Substitutions in a nanobody against a Rieske protein

The target was a Rieske (2Fe-2S) protein from Cytophagales, possibly a single domain of it. The site lay near its N-terminus, across neighbouring strands, a short helix and a loop.

Target sequence: MIKLFSSEEEATQQVPLGKSVLLRAADANGEEEKICLSHTKDGFFAVQNTCTHAGEDLHKGFINEQNEIVCPLHSYCFNLKTGHATRGNATSLKTYRLEWKNDEATNQKALFIDL

Starting nanobody (VHH): QVQLVESGGGLVQPGGSLRLSCAASGSISSINNRGWYRQAPGKQRELVAHILRSGKIFYADSVKGRFTISRDNAKNTVYLQMNSLKPEDTAVYYCNEDSRDGFVTFDPVPEGWGSWGQGTQVTVSS

The predicted pose of the binder on its target:
């Protein structure tokens, strides 16, 4: 797993509540992946950044009241926890597991992503 | 702690070329993920290119086919060969280093994220 943030405070500073950002990530030998990282009232979620309908960048959309990412092109909606399309006929998004772990060096919870 | 020193910036005309260098010091025999970023006045810092510990290379779409990242592990140095330069390539260029067994960055880089050196200025102007 790869560390994203060293604390909840850093995570919120970098990705404020209600915002999505673009991550570019790769494991040690893997291909680069574009990931939409979103901060919702239910916590952080990570999904593929490429909308499965027409390939638009999801991080440019917005998070609605149902904690869904809304594609900016045709307003397709996807559940951020499951990746399933909830509005529109589209293939599910790839999801990425996020985990909060205690960082023994700082005694704070750090956020990690599993690629 | 690794210290990074960028060099090779300057003023060039559109269509010109520059080669940037990033020397690492204080890092003993470690082959790490290395990258180049740039920041134009009034804009957020953006990824230009990165090279993984494995040697796998990734480029921003805006520079593909024009820029080439490479490294010389014996000198702990990474290079950015910039060809066919355009006025929109004008920026301060920064290198970075990451010792993790993978790579993660933001594009663009959020305010306050990361640790950065002084950078090297590239100006493309007629």
């Amino acid at each position: 797993m790869i560390k994203l943030f060293s604390s909840e405070e850093e995570a919120t500073q970098q990705v404020p509540l209600g915002k999505s950002v673009l991550l570019r990530a790769a494991d040690a030998n893997g291909e680069e992946e574009k990931i939409c990282l979103s901060h919702t009232k239910d916590g952080f979620f990570a999904v593929q950044n490429t909308c499965t309908h027409a390939g638009e960048d999801l991080h440019k959309g917005f998070i609605n009241e149902q904690n869904e990412i809304v594609c900016p092109l045709h307003s397709y909606c996807f559940n951020l926890k499951t990746g399933h399309a909830t509005r529109g006929n589209a293939t599910s998004l790839k999801t990425y597991r996020l985990e909060w772990k205690n960082d023994e060096a700082t005694n704070q919870k750090a956020l990690f992503i599993d690629l | 702690q690794v210290q990074l020193v960028e060099s090779g910036g300057g003023l060039v005309q559109p269509g010109g070329s520059l080669r940037l260098s990033c020397a690492a010091s204080g890092s003993i025999s470690s082959i790490n993920n290395r990258g180049w970023y740039r920041q134009a006045p009034g804009k957020q810092r953006e990824l230009v290119a990165h090279i993984l510990r494995s040697g796998k290379i990734f480029y921003a779409d805006s520079v593909k086919g024009r820029f080439t990242i490479s490294r010389d592990n014996a000198k702990n140095t990474v290079y950015l060969q910039m060809n066919s330069l355009k006025p929109e390539d004008t920026a301060v260029y920064y290198c970075n280093e990451d010792s993790r067994d993978g790579f993660v960055t933001f594009d663009p880089v959020p305010e306050g994220w990361g640790s950065w050196g002084q950078g090297t200025q590239v100006t493309v102007s007629s």

Structures and outcomes alike were computed, with each effect inferred from a predicted complex and nothing measured. Numbering runs sequentially along each chain, not by an antibody scheme.

In the starting model, the binder's CDR3 ran alongside target residues Leu22 to Ala26, pairing backbone to backbone, while CDR2 met the loop from Ala28 to Glu32. Each trial was made on, and compared with, the best design so far, called the reference.

1. F58E/P110L changed the binder's Phe58, in CDR2, which packed against target Ala26, Glu31 and Glu32, and Pro110, in CDR3, which grazed target Gln14. Upon these substitutions, the complex was predicted to form far less readily. Leu110 reached target Phe5 and Gln14, but Glu58 put a negative charge close to Glu32. Repulsion and lost aromatic packing were plausible causes, though the pair could not be separated here.

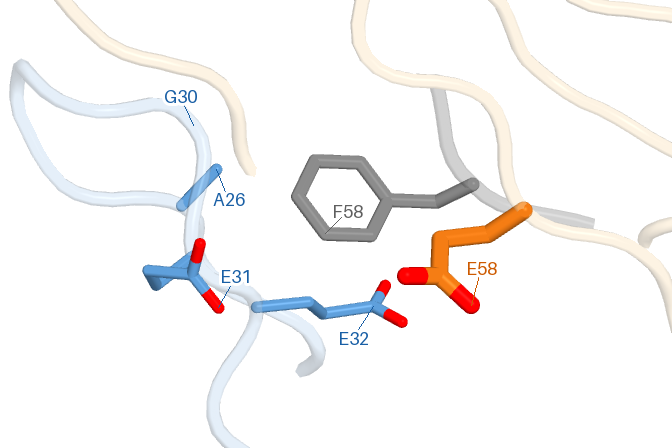
F58E beside target Ala26, Gly30, Glu31 and Glu32, with the old side chain gray, the new one orange and target residues blue. These views use one predicted model apiece and draw its polar contacts as dashes; the text follows the consensus of the predictions, so the two can differ.

2. H50R/G102D replaced His50 in CDR2, which brushed target Glu32, and Gly102 in CDR3, which lay lightly against target Ile2 and Ala26 to Ala28. The modelled interaction was undermined, and the reference stayed. Arg50 found no stable partner despite the acidic loop, and Asp102 packed on Ile2. The binder's Phe58 lost Glu32 and its Val104 lost Ala25, so either substitution may have disturbed its neighbours.

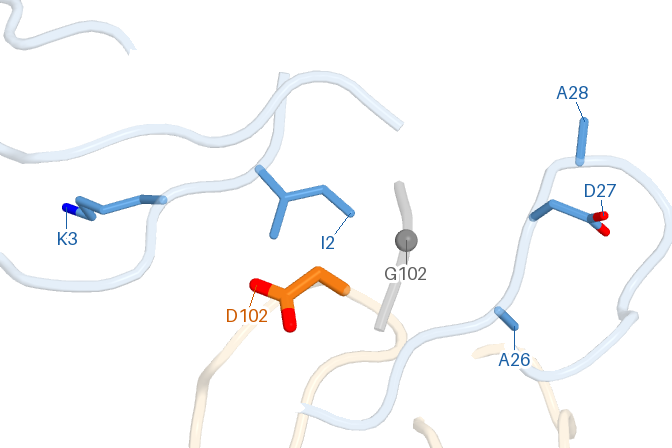
G102D with target Ile2, Lys3, Ala26, Asp27 and Ala28.

3. V104A shortened a CDR3 side chain that sat among target Ile2, Leu4, Leu23 and Ala25. All told, the variant was predicted to bind more weakly. Ala104 only skimmed those residues, suggesting that a lone methyl group left this hydrophobic patch underfilled.

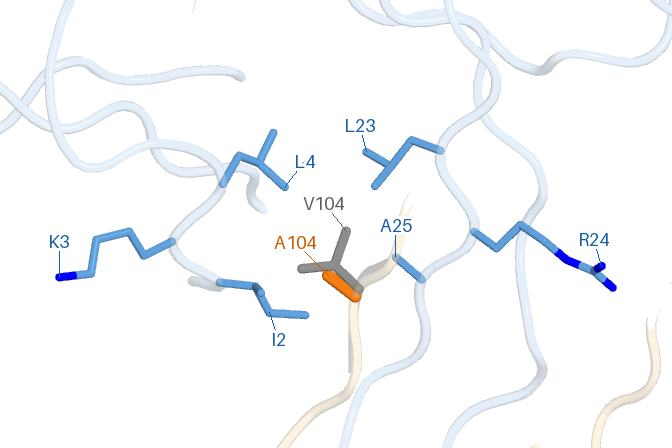
V104A with target Ile2, Lys3, Leu4, Leu23, Arg24 and Ala25.

4. V104D/F106V altered the same valine together with Phe106, which packed on target Phe5, Val21 and Leu23. This variant was dropped, with far worse predicted binding. The model could not place it with confidence, so no new contacts could be read. A carboxylate among nonpolar groups and a smaller side chain at 106 could each have been costly.

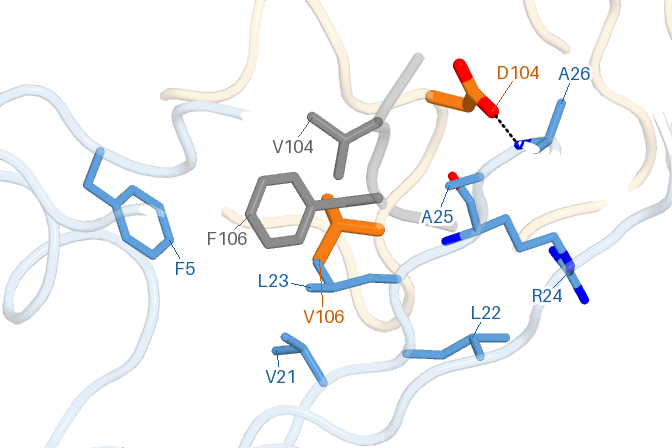
V104D/F106V with target Phe5 and Val21 through Ala26.

5. D107N removed the charge from a CDR3 aspartate that packed on target Arg24, formed a salt bridge with it and made a backbone hydrogen bond with target Leu22. Upon D107N, the modelled complex formed far less readily. Asn107 kept only a glancing contact with Leu22. Since the two side chains are nearly the same shape, the charge had probably helped hold this end of the strand pairing in place.

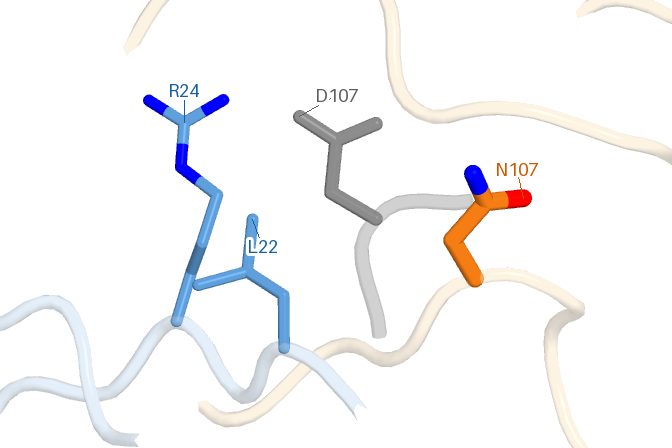
D107N with target Leu22 and Arg24.

6. P110L, alone this time, replaced the proline at the edge of target Gln14. Due to this substitution, the predicted interaction was weakened. Leu110 packed on target Phe5 and Gln14, and the binder's Trp113 reached Leu4, although Val104 lost Ala25. The proline's rigidity may have been worth more than the added packing. The loss was smaller than in trial 1, implying that F58E had carried a cost of its own.

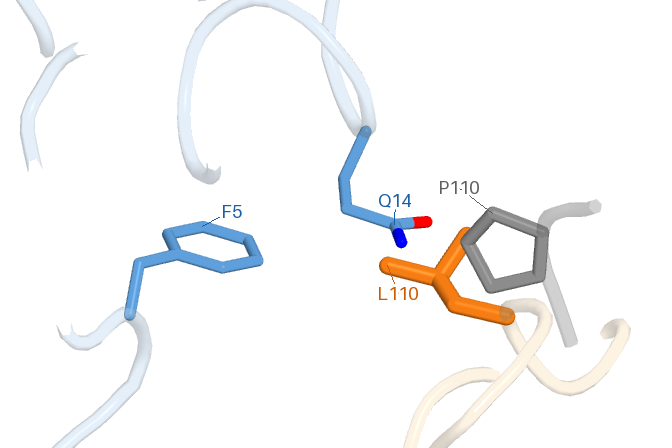
P110L with target Phe5 and Gln14.

7. R100E reversed the charge of a CDR3 arginine that packed on target Ile2 and hydrogen-bonded to the backbone of Lys3. Overall, the variant was predicted to bind about as well as the reference, and it was not carried forward. Glu100 made no lasting contact with the target, so the arginine's contacts appeared dispensable in this background.

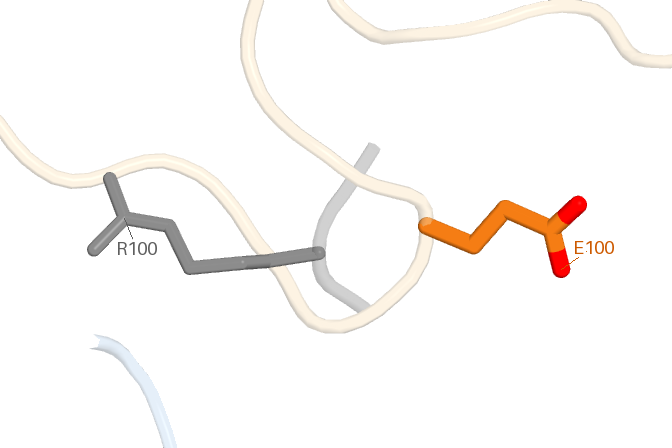
R100E, with the old binder laid onto the new pose and no target residue near enough to draw.

8. F58L exchanged the ring lying against target Ala26, Glu31 and Glu32 for an aliphatic side chain. The variant was set aside, as it was predicted to bind worse. Leu58 retained only Glu32. Hydrophobicity alone was evidently not enough, and the flat phenyl ring probably fitted this surface better.

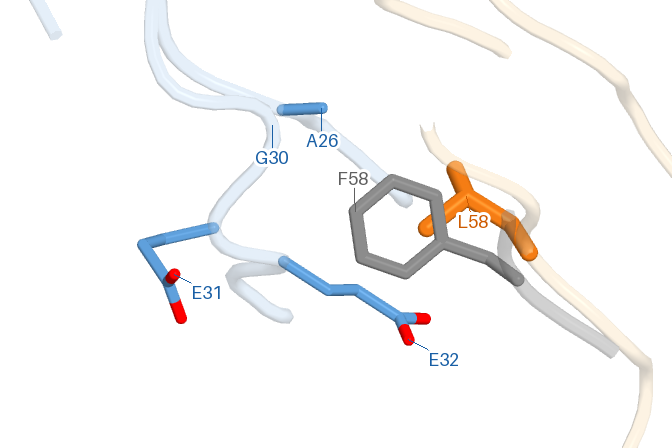
F58L with target Ala26, Gly30, Glu31 and Glu32.

9. F106L/G112S changed two CDR3 residues, the phenylalanine on target Phe5, Val21 and Leu23 and a glycine just touching target Gln14. Upon these substitutions, the complex was predicted to form more readily, and the variant became the reference. Leu106 kept Phe5 and Leu23, while Ser112 lay lightly against target Glu10. The binder's Phe103 gained packing on Arg24 and Ala25, and its Asp61 formed a salt bridge with Lys34. Meanwhile Val104 lost Leu4 and Ala25, and Asp107 lost its bridge to Arg24, which was therefore not essential in every background. The loop seemed to have reseated, but neither substitution could be credited alone.

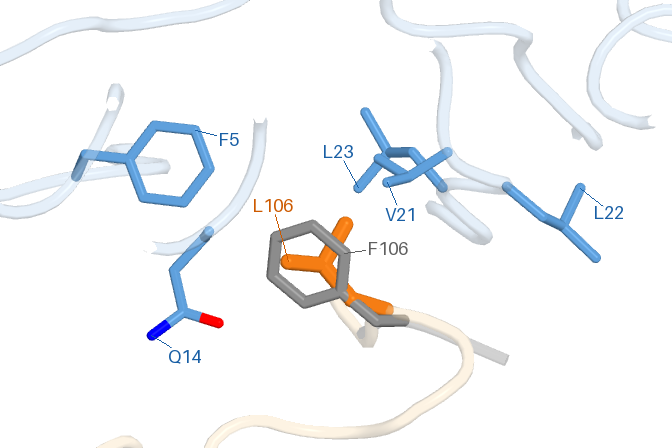
F106L with target Phe5, Gln14, Val21, Leu22 and Leu23.

10. S99D put a charge at a CDR3 position that had no consistent contact with the target. Due to S99D, the modelled interaction was reinforced, and this design became the reference. Asp99 had no consistent contact either, so the interface did not explain the gain. An effect on loop shape or overall charge was possible.

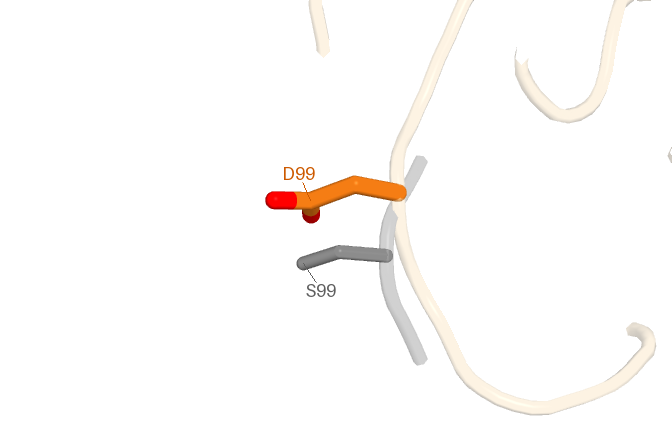
S99D, with no target residue near enough to draw.

11. R100N replaced the arginine that still hydrogen-bonded to the backbone of target Lys3. All told, the variant was predicted to bind far more weakly. Asn100 packed on target Ile2 without that bond, and the binder's Ser112 took over from Trp113 in bonding to target Glu10. Losing the Lys3 bond was not a sufficient explanation, because R100E had lost it harmlessly. The arginine may have mattered more in the altered loop, now next to Asp99.

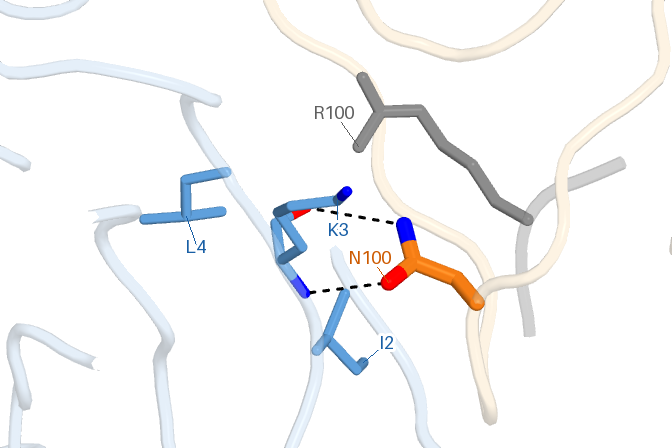
R100N with target Ile2, Lys3 and Leu4.

12. F58W/V104I enlarged Phe58, then resting on target Ala26 and Glu32, and Val104, then packing only on target Ile2. The variant was not kept, its predicted binding being worse. Ile104 spread over Ile2, Leu4, Leu23 and Ala25, and Asp107 regained its salt bridge to Arg24. However, Trp58 merely grazed target Gly30, the binder's Tyr59 and Phe103 lost their hold on Arg24, and the Asp61 bridge to Lys34 disappeared. The indole may have fitted poorly, but the isoleucine could have shared the blame.

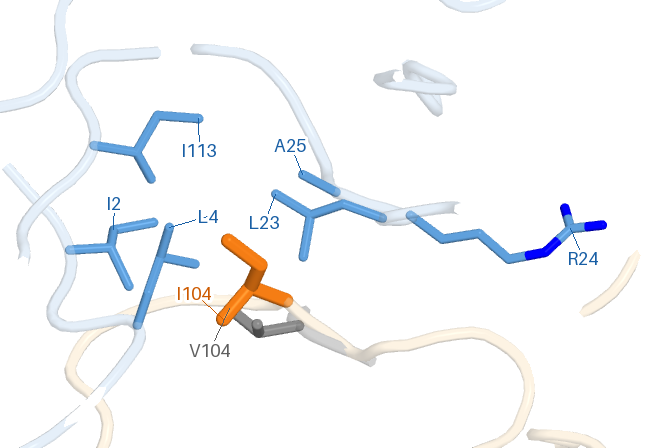
V104I with target Ile2, Leu4, Leu23, Arg24, Ala25 and Ile113.

13. L106W put a large aromatic side chain where leucine packed on target Phe5 and Leu23. Upon L106W, the predicted complex formed far less readily. Trp106 added target Leu4, Val21 and Leu37, yet the binder lost the Tyr59 backbone bond to Arg24, the Asp61 bridge to Lys34 and the packing of Phe103 on Glu32. The bulk probably shifted the nanobody, trading contacts elsewhere for local burial.

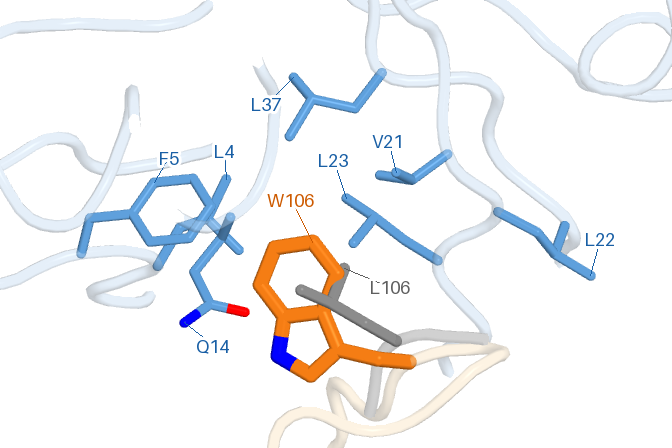
L106W with target Leu4, Phe5, Gln14, Val21, Leu22, Leu23 and Leu37.

14. V104M lengthened the side chain resting on target Ile2. As a result, the computed interaction was undermined, and valine stayed. Met104 reached target Leu4 and Leu23 as well, so the contacts gave no reason for the loss. Valine's compact, β-branched shape may have suited the paired strand better than flexible methionine, while still covering more than alanine.

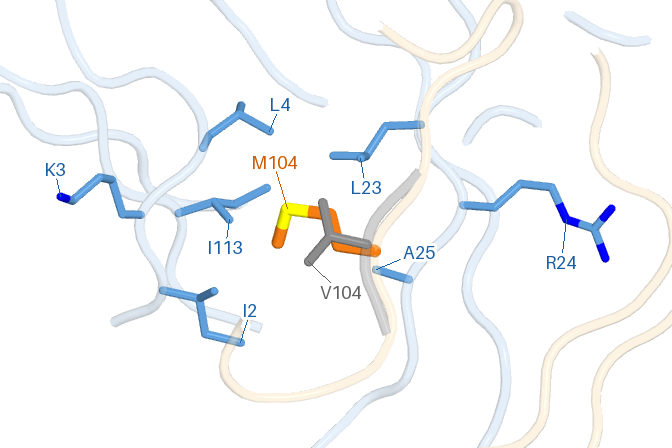
V104M with target Ile2, Lys3, Leu4, Leu23, Arg24, Ala25 and Ile113.

15. F103T removed a CDR3 ring that packed on target Arg24, Ala25, Ala26 and Glu32, at a position whose backbone bonded to Ala26. All told, the variant was predicted to bind far more weakly. Thr103 kept the backbone bond but none of the packing. The binder's Phe58 shifted toward Arg24 and Ala25, and the hydrogen bonds from Tyr59 and Arg100 were lost. The ring had apparently both covered this surface and organised the contacts around it.

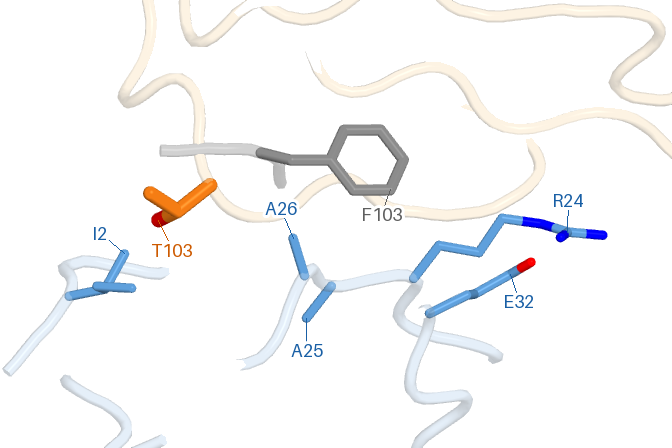
F103T with target Ile2, Arg24, Ala25, Ala26 and Glu32.

16. T105D changed a CDR3 threonine that packed on target Arg24 and paired with its backbone. This variant was a keeper, predicted to bind better, and became the reference. Asp105 preserved the backbone bond and added a salt bridge to Arg24. The binder's Arg100 also packed on Ile2, Val104 on Leu23, and Ser112 bonded to Glu10, although Asp61 lost Lys34. The likely benefit was a complementary charge held directly opposite the arginine by the strand pairing.

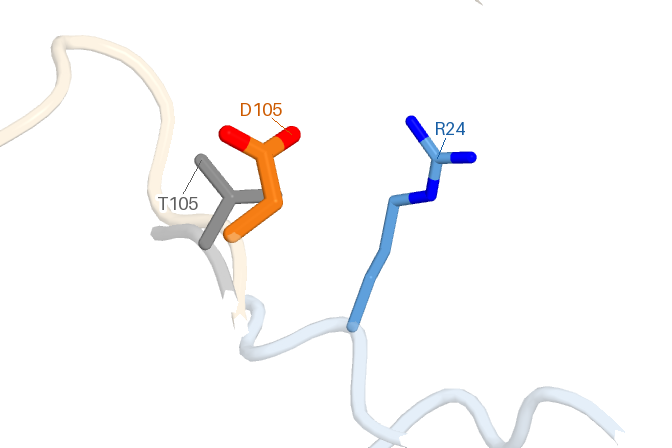
T105D with target Arg24.

17. Y59H replaced a CDR2 tyrosine that by then only brushed target Arg24. Upon Y59H, the complex was predicted to form about as readily, and the reference was retained. His59 made the same light contact, suggesting that this side chain contributed little. The binder's Leu52 and Ser54 lost target Ala28, and Val104 lost Leu23, without evident cost.

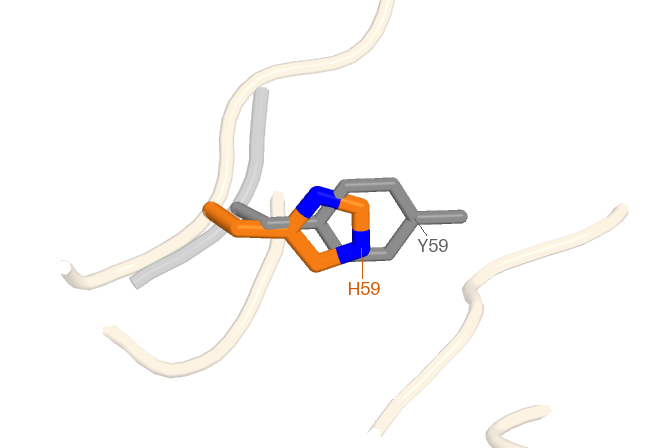
Y59H, with no target residue near enough to draw.

The best design was that of trial 16, carrying S99D/T105D/F106L/G112S. It was predicted to bind far better than the start, and its interface was modelled with confidence.

Final sequence: QVQLVESGGGLVQPGGSLRLSCAASGSISSINNRGWYRQAPGKQRELVAHILRSGKIFYADSVKGRFTISRDNAKNTVYLQMNSLKPEDTAVYYCNEDDRDGFVDLDPVPESWGSWGQGTQVTVSS

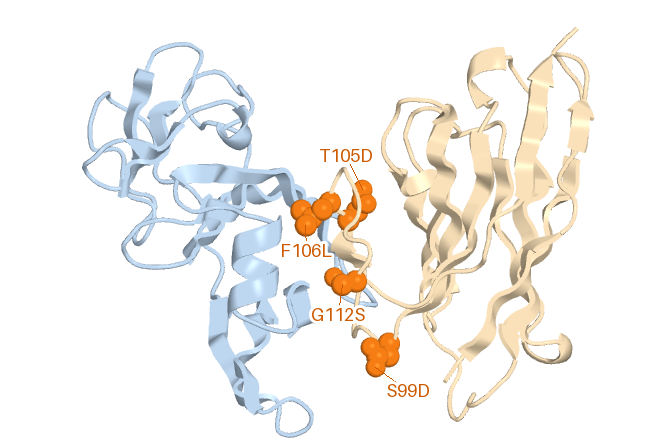
The whole final complex, with the target pale blue, the binder pale orange and side chains that differ from the start as orange spheres.

The predictions favored a binder whose CDR3 paired with the target strand at Arg24 and Ala26. Along that stretch they favored phenylalanine at 103, covering Arg24 to Ala26 and Glu32, valine at 104 against Leu23, and aspartate at 105 opposite Arg24. Leucine at 106 suited Phe5 and Leu23, although it was only introduced together with Ser112, which bonded to Glu10. Phe58 was preferred against Ala26 and Glu32, and Arg100 and Trp113 held the target's N-terminal backbone. Asp99 helped for no visible reason, and Asp107 and Pro110 were best left alone where tested.

The predictions argued against an acid at 58 near Glu32, threonine in place of the ring at 103, a smaller or longer side chain at 104, tryptophan at 106, and asparagine at 100 or 107. Larger hydrophobic residues repeatedly added local contacts in designs that fared worse, so the models favored a close fit and a well-placed charge over bulk.